The target was an ACT domain-containing protein from Pseudomonadota.

Target sequence: MTVAIKALDQLISSMQPELQPEVYVYCVWPLNKSWHGPLPLATFREKEGLTLVLTEPQAKDYQLDVLFRARWISLTVHSALEAVGLTAAFAQALADAGLSCNVFAGAYHDHLLVPVDQAEAAMQVLAQLQQSKQHHRQKG

Starting binder, a nanobody (VHH) numbered sequentially along its chain: QLQLVESGGGLVQAGGSLRLSCTASGSTGAMGWFRQGPGKEREFVAVITADGRATYYVDSVKGRFTISRDNAKNTLYLQMNSLKSEDTAVYYCAALEPGRTGFRYWGKGTRVTVSS

Co-folded model of the target and the binder:
Amino acid sequence: MTVAIKALDQLISSMQPELQPEVYVYCVWPLNKSWHGPLPLATFREKEGLTLVLTEPQAKDYQLDVLFRARWISLTVHSALEAVGLTAAFAQALADAGLSCNVFAGAYHDHLLVPVDQAEAAMQVLAQLQQSKQHHRQKG
Amino acid sequence: QLQLVESGGGLVQAGGSLRLSCTASGSTGAMGWFRQGPGKEREFVAVITADGRATYYVDSVKGRFTISRDNAKNTLYLQMNSLKSEDTAVYYCAALEPGRTGFRYWGKGTRVTVSS
Repeated sequence: MTVAIKALDQLISSMQPELQPEVYVYCVWPLNKSWHGPLPLATFREKEGLTLVLTEPQAKDYQLDVLFRARWISLTVHSALEAVGLTAAFAQALADAGLSCNVFAGAYHDHLLVPVDQAEAAMQVLAQLQQSKQHHRQKG
Repeated sequence: QLQLVESGGGLVQAGGSLRLSCTASGSTGAMGWFRQGPGKEREFVAVITADGRATYYVDSVKGRFTISRDNAKNTLYLQMNSLKSEDTAVYYCAALEPGRTGFRYWGKGTRVTVSS
């Protein structure tokens, strides 16, 4: 119990969120066509099409319909695949503040795409969550 | 439909204080204050959780502004101290229904003008 709680607290305290400068947008590309545009931040293949996450200017240059506008927050914590409870912790904190996010796991870090108008609030929520576990760790 | 009514805006000298209020017509989840300055996009100012136990602020107002709520009165407050000219904006109250995300309900706003 205490060892597992300490490991999670260490992951949370280490997740230094970084807000990236660009506005990103979700677009859909037909599965029957190759994408020859800029390398997307992220893609996901669904039955309905290939999701492309592009910067707003990139999507405009290709005249793509925009489904969702977001900001990218990168979490710097290592070993996202072994992070028991980390996703649940930051998702709950964001939800309690009325904020939503789209989470994806990279090979090295977890990442969030949050609505543009919620990005600064999300950064404050994540920063306070991080700091709250540093304080508890010092007392324990 | 949930209705939000702001009050408390006005003209104030730099260094002064104002207290904004926002009354909701019913229960809400998280609530917040947002503001829109001249020629700018609306920006986050402060958010408070439904139970009032956590508060969040944009860096530019930390230490100067305090968000609070009285759930018995369905009322949200923003105490604004040490006001600066860059705080000049229309301030909007925002809320969501319990169990949902995204601030769906917005007031009409109250104007705050900080003169030097």

All structures and binding outcomes described here came from computation rather than measurement.

Our calculations indicated that Y56→L strongly disfavored complex formation, so the starting binder remained the parent, the best design so far. Its Y56 had rested against target A97, Q124, V125 and Q128, whereas the variant could not be placed reliably. A shorter, branched side chain probably could not cover the same helical surface.

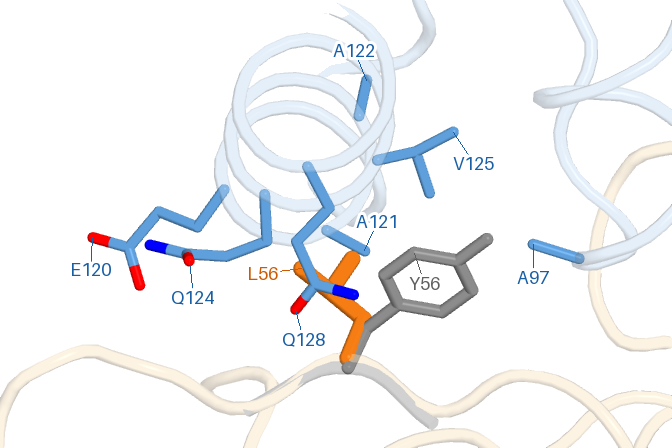
Y56→L is laid onto the parent's pose near target A97, Q124, V125 and Q128, with the old side chain gray, the new one orange and target residues blue. These views use one predicted model apiece and draw its polar contacts as dashes; some don't hold up in repeat predictions, and the text doesn't count them.

The swap T49→Y modified the binder next, and its predicted affinity fell sharply. The small threonine had packed against target D96, and with tyrosine no dependable binding geometry emerged. The ring may have been too bulky for that space, and T49 stayed.

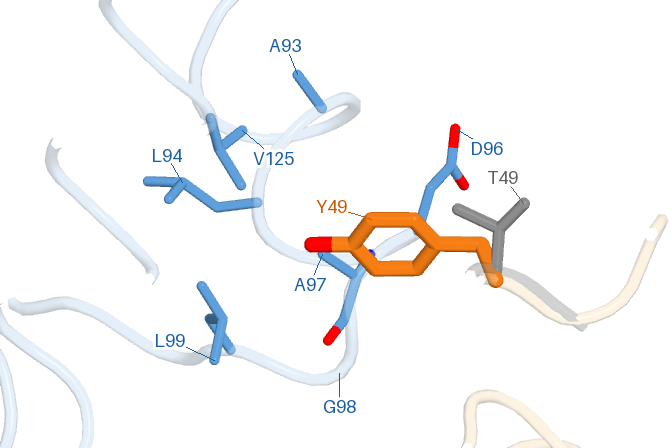
T49→Y is overlaid on the parent's pose beside target D96, A97 and G98.

Engineered into the parent, L96→F + T101→R + G102→H greatly loosened predicted binding and was discarded. Binder L96 had touched target G98, T101 had lain against target G98 and L99, and G102 had shared a backbone hydrogen bond with that same G98. Three larger side chains may have crowded this target loop, but the complex was too uncertain to show it, and no swap could be blamed individually.

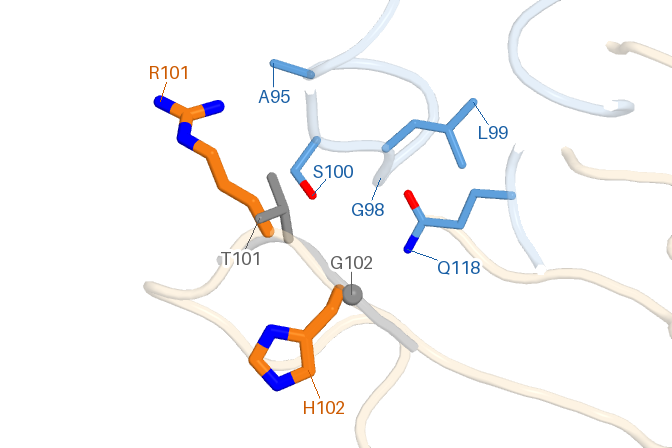
T101→R + G102→H is superimposed on the parent's pose near target G98, L99, S100 and Q118.

The calculations indicated that G102→N disfavored association, and glycine was retained. Asparagine kept the backbone bond to target G98 and added hydrogen bonds to target S100 and Q118, while binder R42 gained a salt bridge with target D117. These added contacts did not explain the decline.

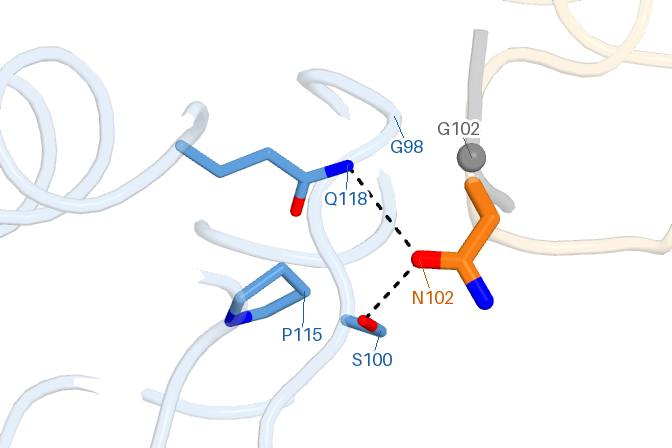
G102→N is shown with target G98, S100, P115 and Q118.

When the binder was modified through T55→Y, its expected affinity fell, and the parent stood. The backbone hydrogen bond between this position and target Q128 survived, and the ring added no contact. Elsewhere, binder T101 lost its packing against target L99, though the link to the decline was unclear.

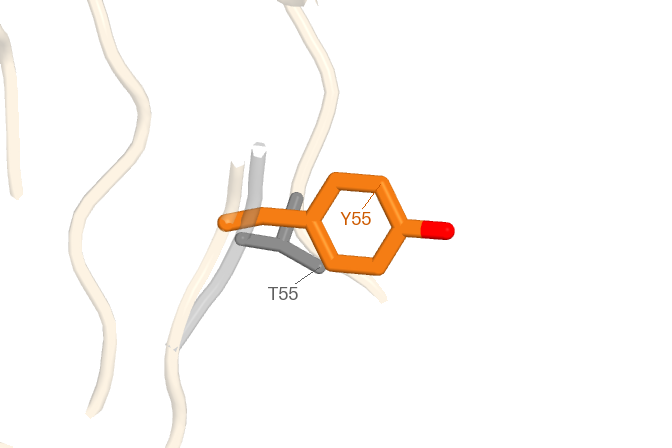
T55→Y is shown with no target residue near enough to be drawn.

Introduced into the parent, Y56→F weakened modelled binding severely and was dropped. The tyrosine's contacts with target A97, Q124, V125 and Q128 gave way to an uncertain arrangement. Because phenylalanine lacks only the hydroxyl, an aromatic ring alone appeared insufficient, although no hydrogen bond from that hydroxyl had been identified.

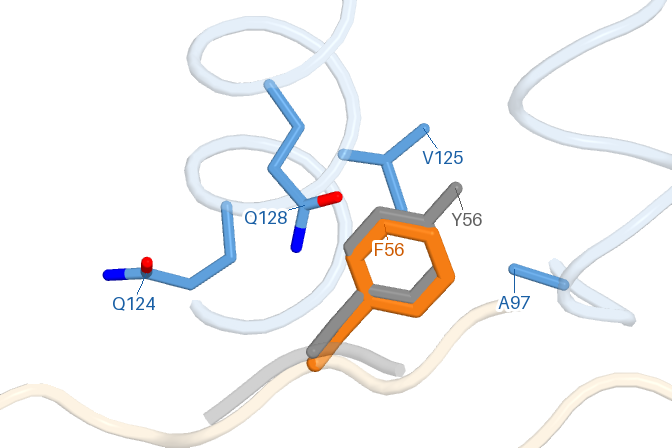
Y56→F appears alongside target A97, Q124, V125 and Q128.

By our calculations, F103→Y favored complex formation, and the variant became the parent. Phenylalanine had only grazed target A97, G98, L99 and Q118. Tyrosine settled against target G98 and formed a hydrogen bond to the backbone of target A97. Its hydroxyl plausibly anchored a loosely held ring, outweighing any cost of the lost packing between binder T101 and target L99.

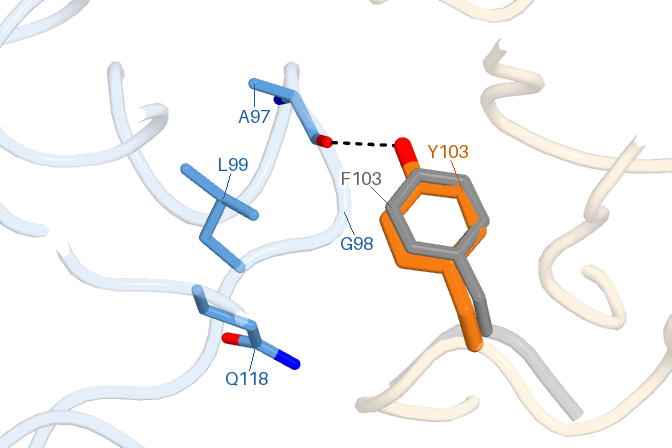
F103→Y is shown among target A97, G98, L99 and Q118.

The binder was then altered through L96→H, and its predicted affinity rose, so histidine was carried forward with Y103. Both the old and new side chains packed against target G98, which left the gain unexplained by that contact alone. A flat, polar ring may have suited the exposed backbone of a glycine better than leucine did.

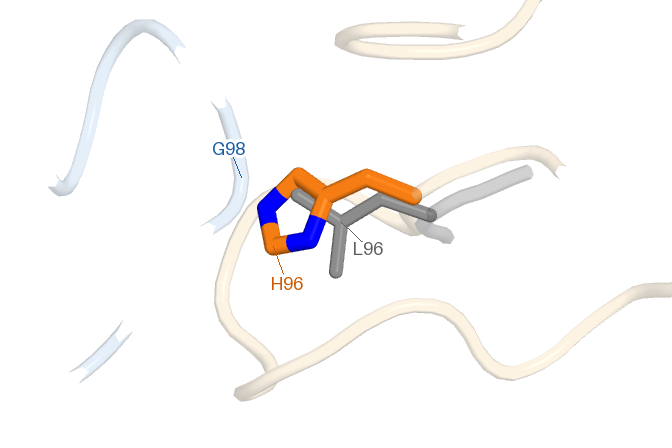
L96→H is shown next to target G98.

Built into this new parent, Y103→N loosened computed binding and was not kept. The bond to target A97 and the packing on target G98 vanished, probably because asparagine was too short. Binder T101 also lost a hydrogen bond that it had by then formed with target S100. A new hydrogen bond from binder H96 to the target's G98 backbone and a salt bridge from binder R104 to target D117 did not compensate.

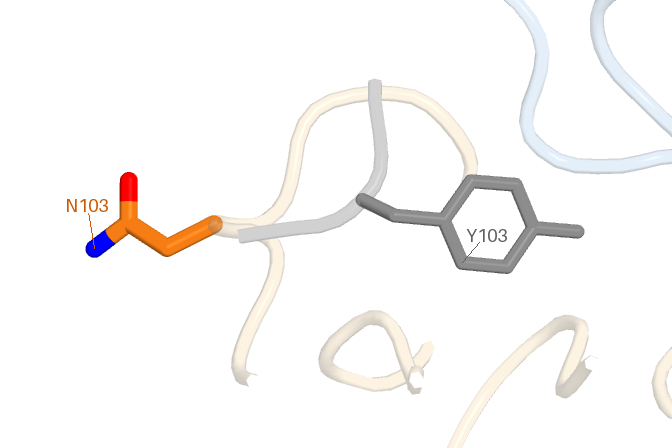
Y103→N is shown with the parent laid onto the variant's pose and no target residue within drawing range.

Calculation indicated that A50→K + T55→I + Y103→V heavily disfavored the complex, leaving the parent unchanged. Binder A50 had brushed target D96, T55 had made its backbone bond with target Q128, and Y103 had engaged target A97 and G98. The variant found no credible placement. Losing the tyrosine was a likely contributor, but its share could not be separated.

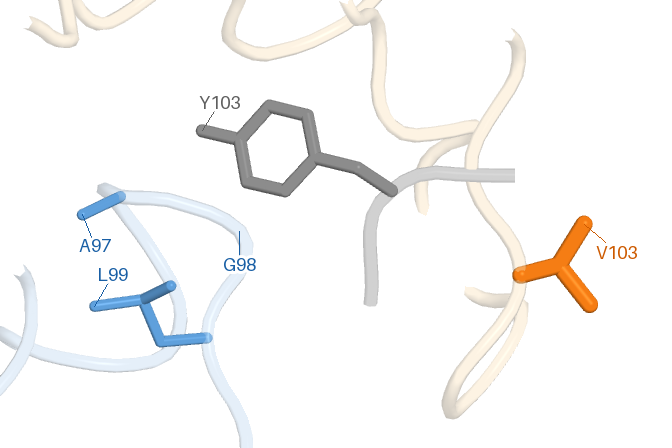
Y103→V is laid onto the parent's pose near target A97, G98 and L99.

With T55→D + Y56→R + T101→A, the binder's predicted affinity dropped steeply, and the set was rejected. The parent had used these positions to bond with target Q128, cover the helical patch around target V125 and bond with target S100. No trustworthy complex remained to inspect. The result matched the earlier sensitivity of binder Y56 without isolating it.

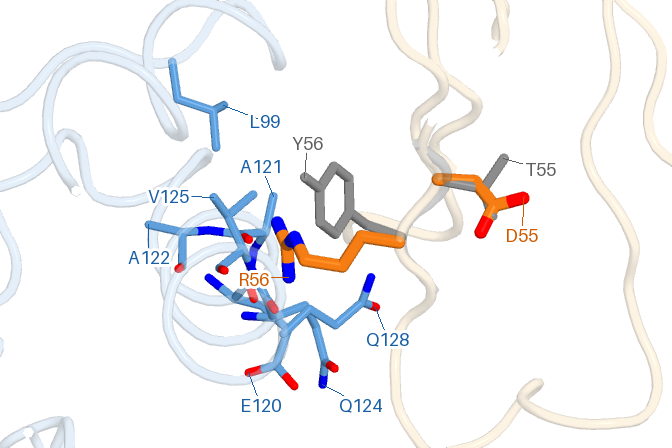
T55→D + Y56→R is overlaid on the parent's pose near target E120, A121, Q124, V125 and Q128.

Engineered together into the parent, T49→V + G102→Y + Y103→S loosened modelled binding, and none was adopted. Valine still packed against target D96, but neither Y102 nor S103 of the binder held a lasting contact. Binder F44 lost its packing on target Q124 and binder T101 its bond to target S100, while binder H96 gained a bond to the target's G98 backbone. The pattern resembled Y103→N, suggesting that the missing ring contributed.

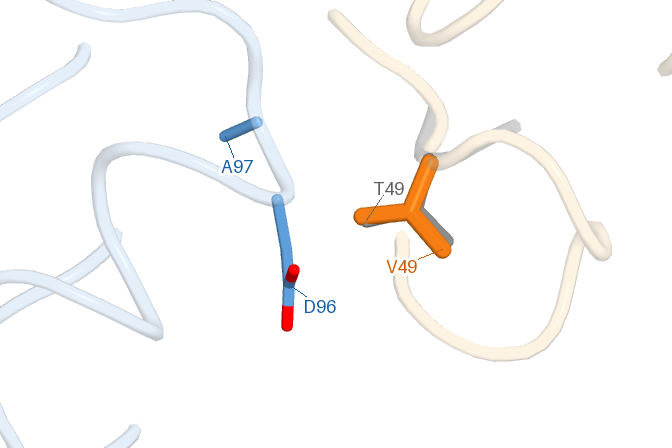
T49→V is shown beside target D96 and A97.

Our calculations indicated that G102→Y alone strongly disfavored binding, so it was set aside. In this parent, glycine only skimmed target G98 and Q118, and its replacement left the docking uncertain. Since the same swap had been less damaging within the preceding trio, its cost seemed to depend on the surrounding residues.

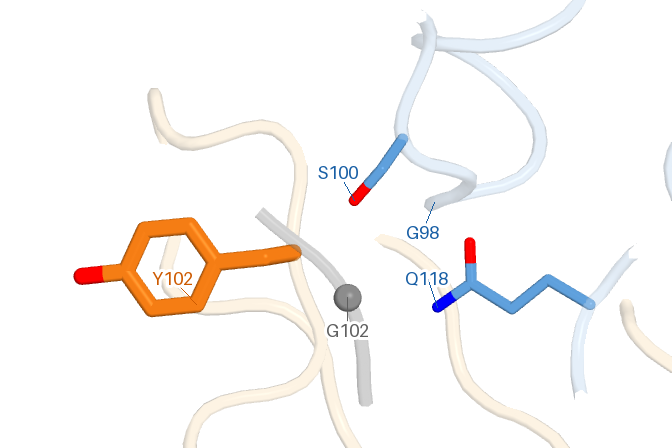
G102→Y appears with target G98, S100 and Q118.

Modified through G102→T, the binder suffered a large fall in expected affinity, and the parent was again retained. Glycine's faint contacts with target G98 and Q118 were replaced by no well-defined complex. With its existing neighbors, the binder loop may have accommodated a branched side chain poorly.

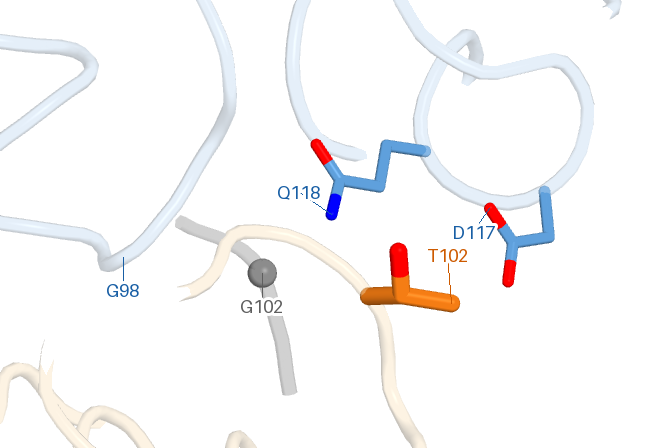
G102→T is shown near target G98, D117 and Q118.

Placed in the parent, V47→I + T101→D + G102→T tightened predicted binding, and all three swaps were kept. Isoleucine packed against target A97 as valine had. Binder D101 gave up the bond to target S100 and held no stable contact, while binder T102 formed a hydrogen bond with target Q118. Because G102→T alone had been harmful in the same parent, one or both companions evidently changed its effect. Releasing position 101 might have let the loop shift, or isoleucine might have filled space better.

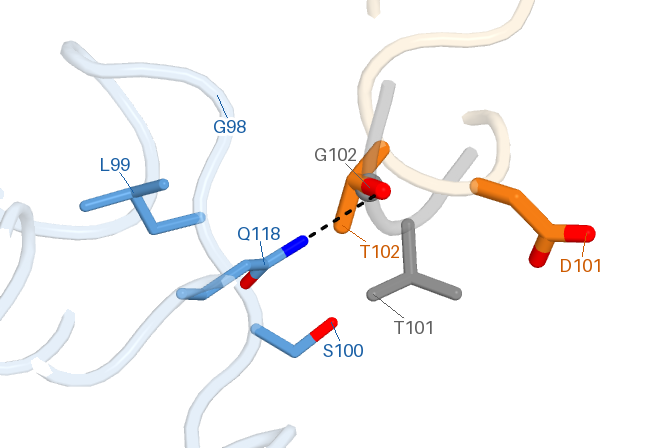
T101→D + G102→T is shown with target G98, L99, S100 and Q118.

This variant, carrying V47→I + L96→H + T101→D + G102→T + F103→Y, was the best overall and was predicted to bind far better than the starting nanobody.

Final sequence: QLQLVESGGGLVQAGGSLRLSCTASGSTGAMGWFRQGPGKEREFVAIITADGRATYYVDSVKGRFTISRDNAKNTLYLQMNSLKSEDTAVYYCAAHEPGRDTYRYWGKGTRVTVSS

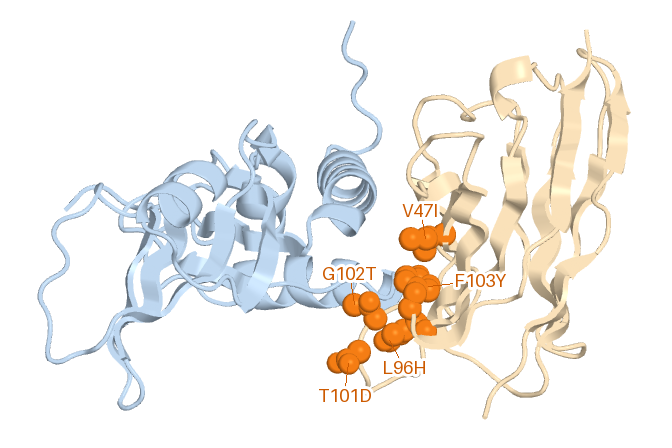
The whole final complex is shown with the target pale blue, the binder pale orange and the side chains that differ from the start as orange spheres.

The predictions favored a binder that covered the target's helical surface and met the adjoining loop with well-placed polar groups. On the helices, binder Y56 spanned target A97, Q124, V125 and Q128, and neither leucine nor phenylalanine could replace it. Binder F44 lay against target E120, A121 and Q124, and binder V58 against target E120. Binder D59 and K62 hydrogen-bonded to target Q124, although none of these four binder positions was varied. Small or aliphatic side chains completed the patch, with binder A30 and I47 on target A97 and binder T49 on target D96.

Around target G98, the favored binder residues were polar rings: histidine at 96 and a tyrosine at 103 that reached the target's A97 backbone. Threonine at binder position 102, bonded to target Q118, was favored only in the company of I47 and D101. The predictions argued against replacing binder Y56, putting tyrosine at 49 or 55, shortening residue 103, or enlarging residue 102 on its own, even when doing so added hydrogen bonds.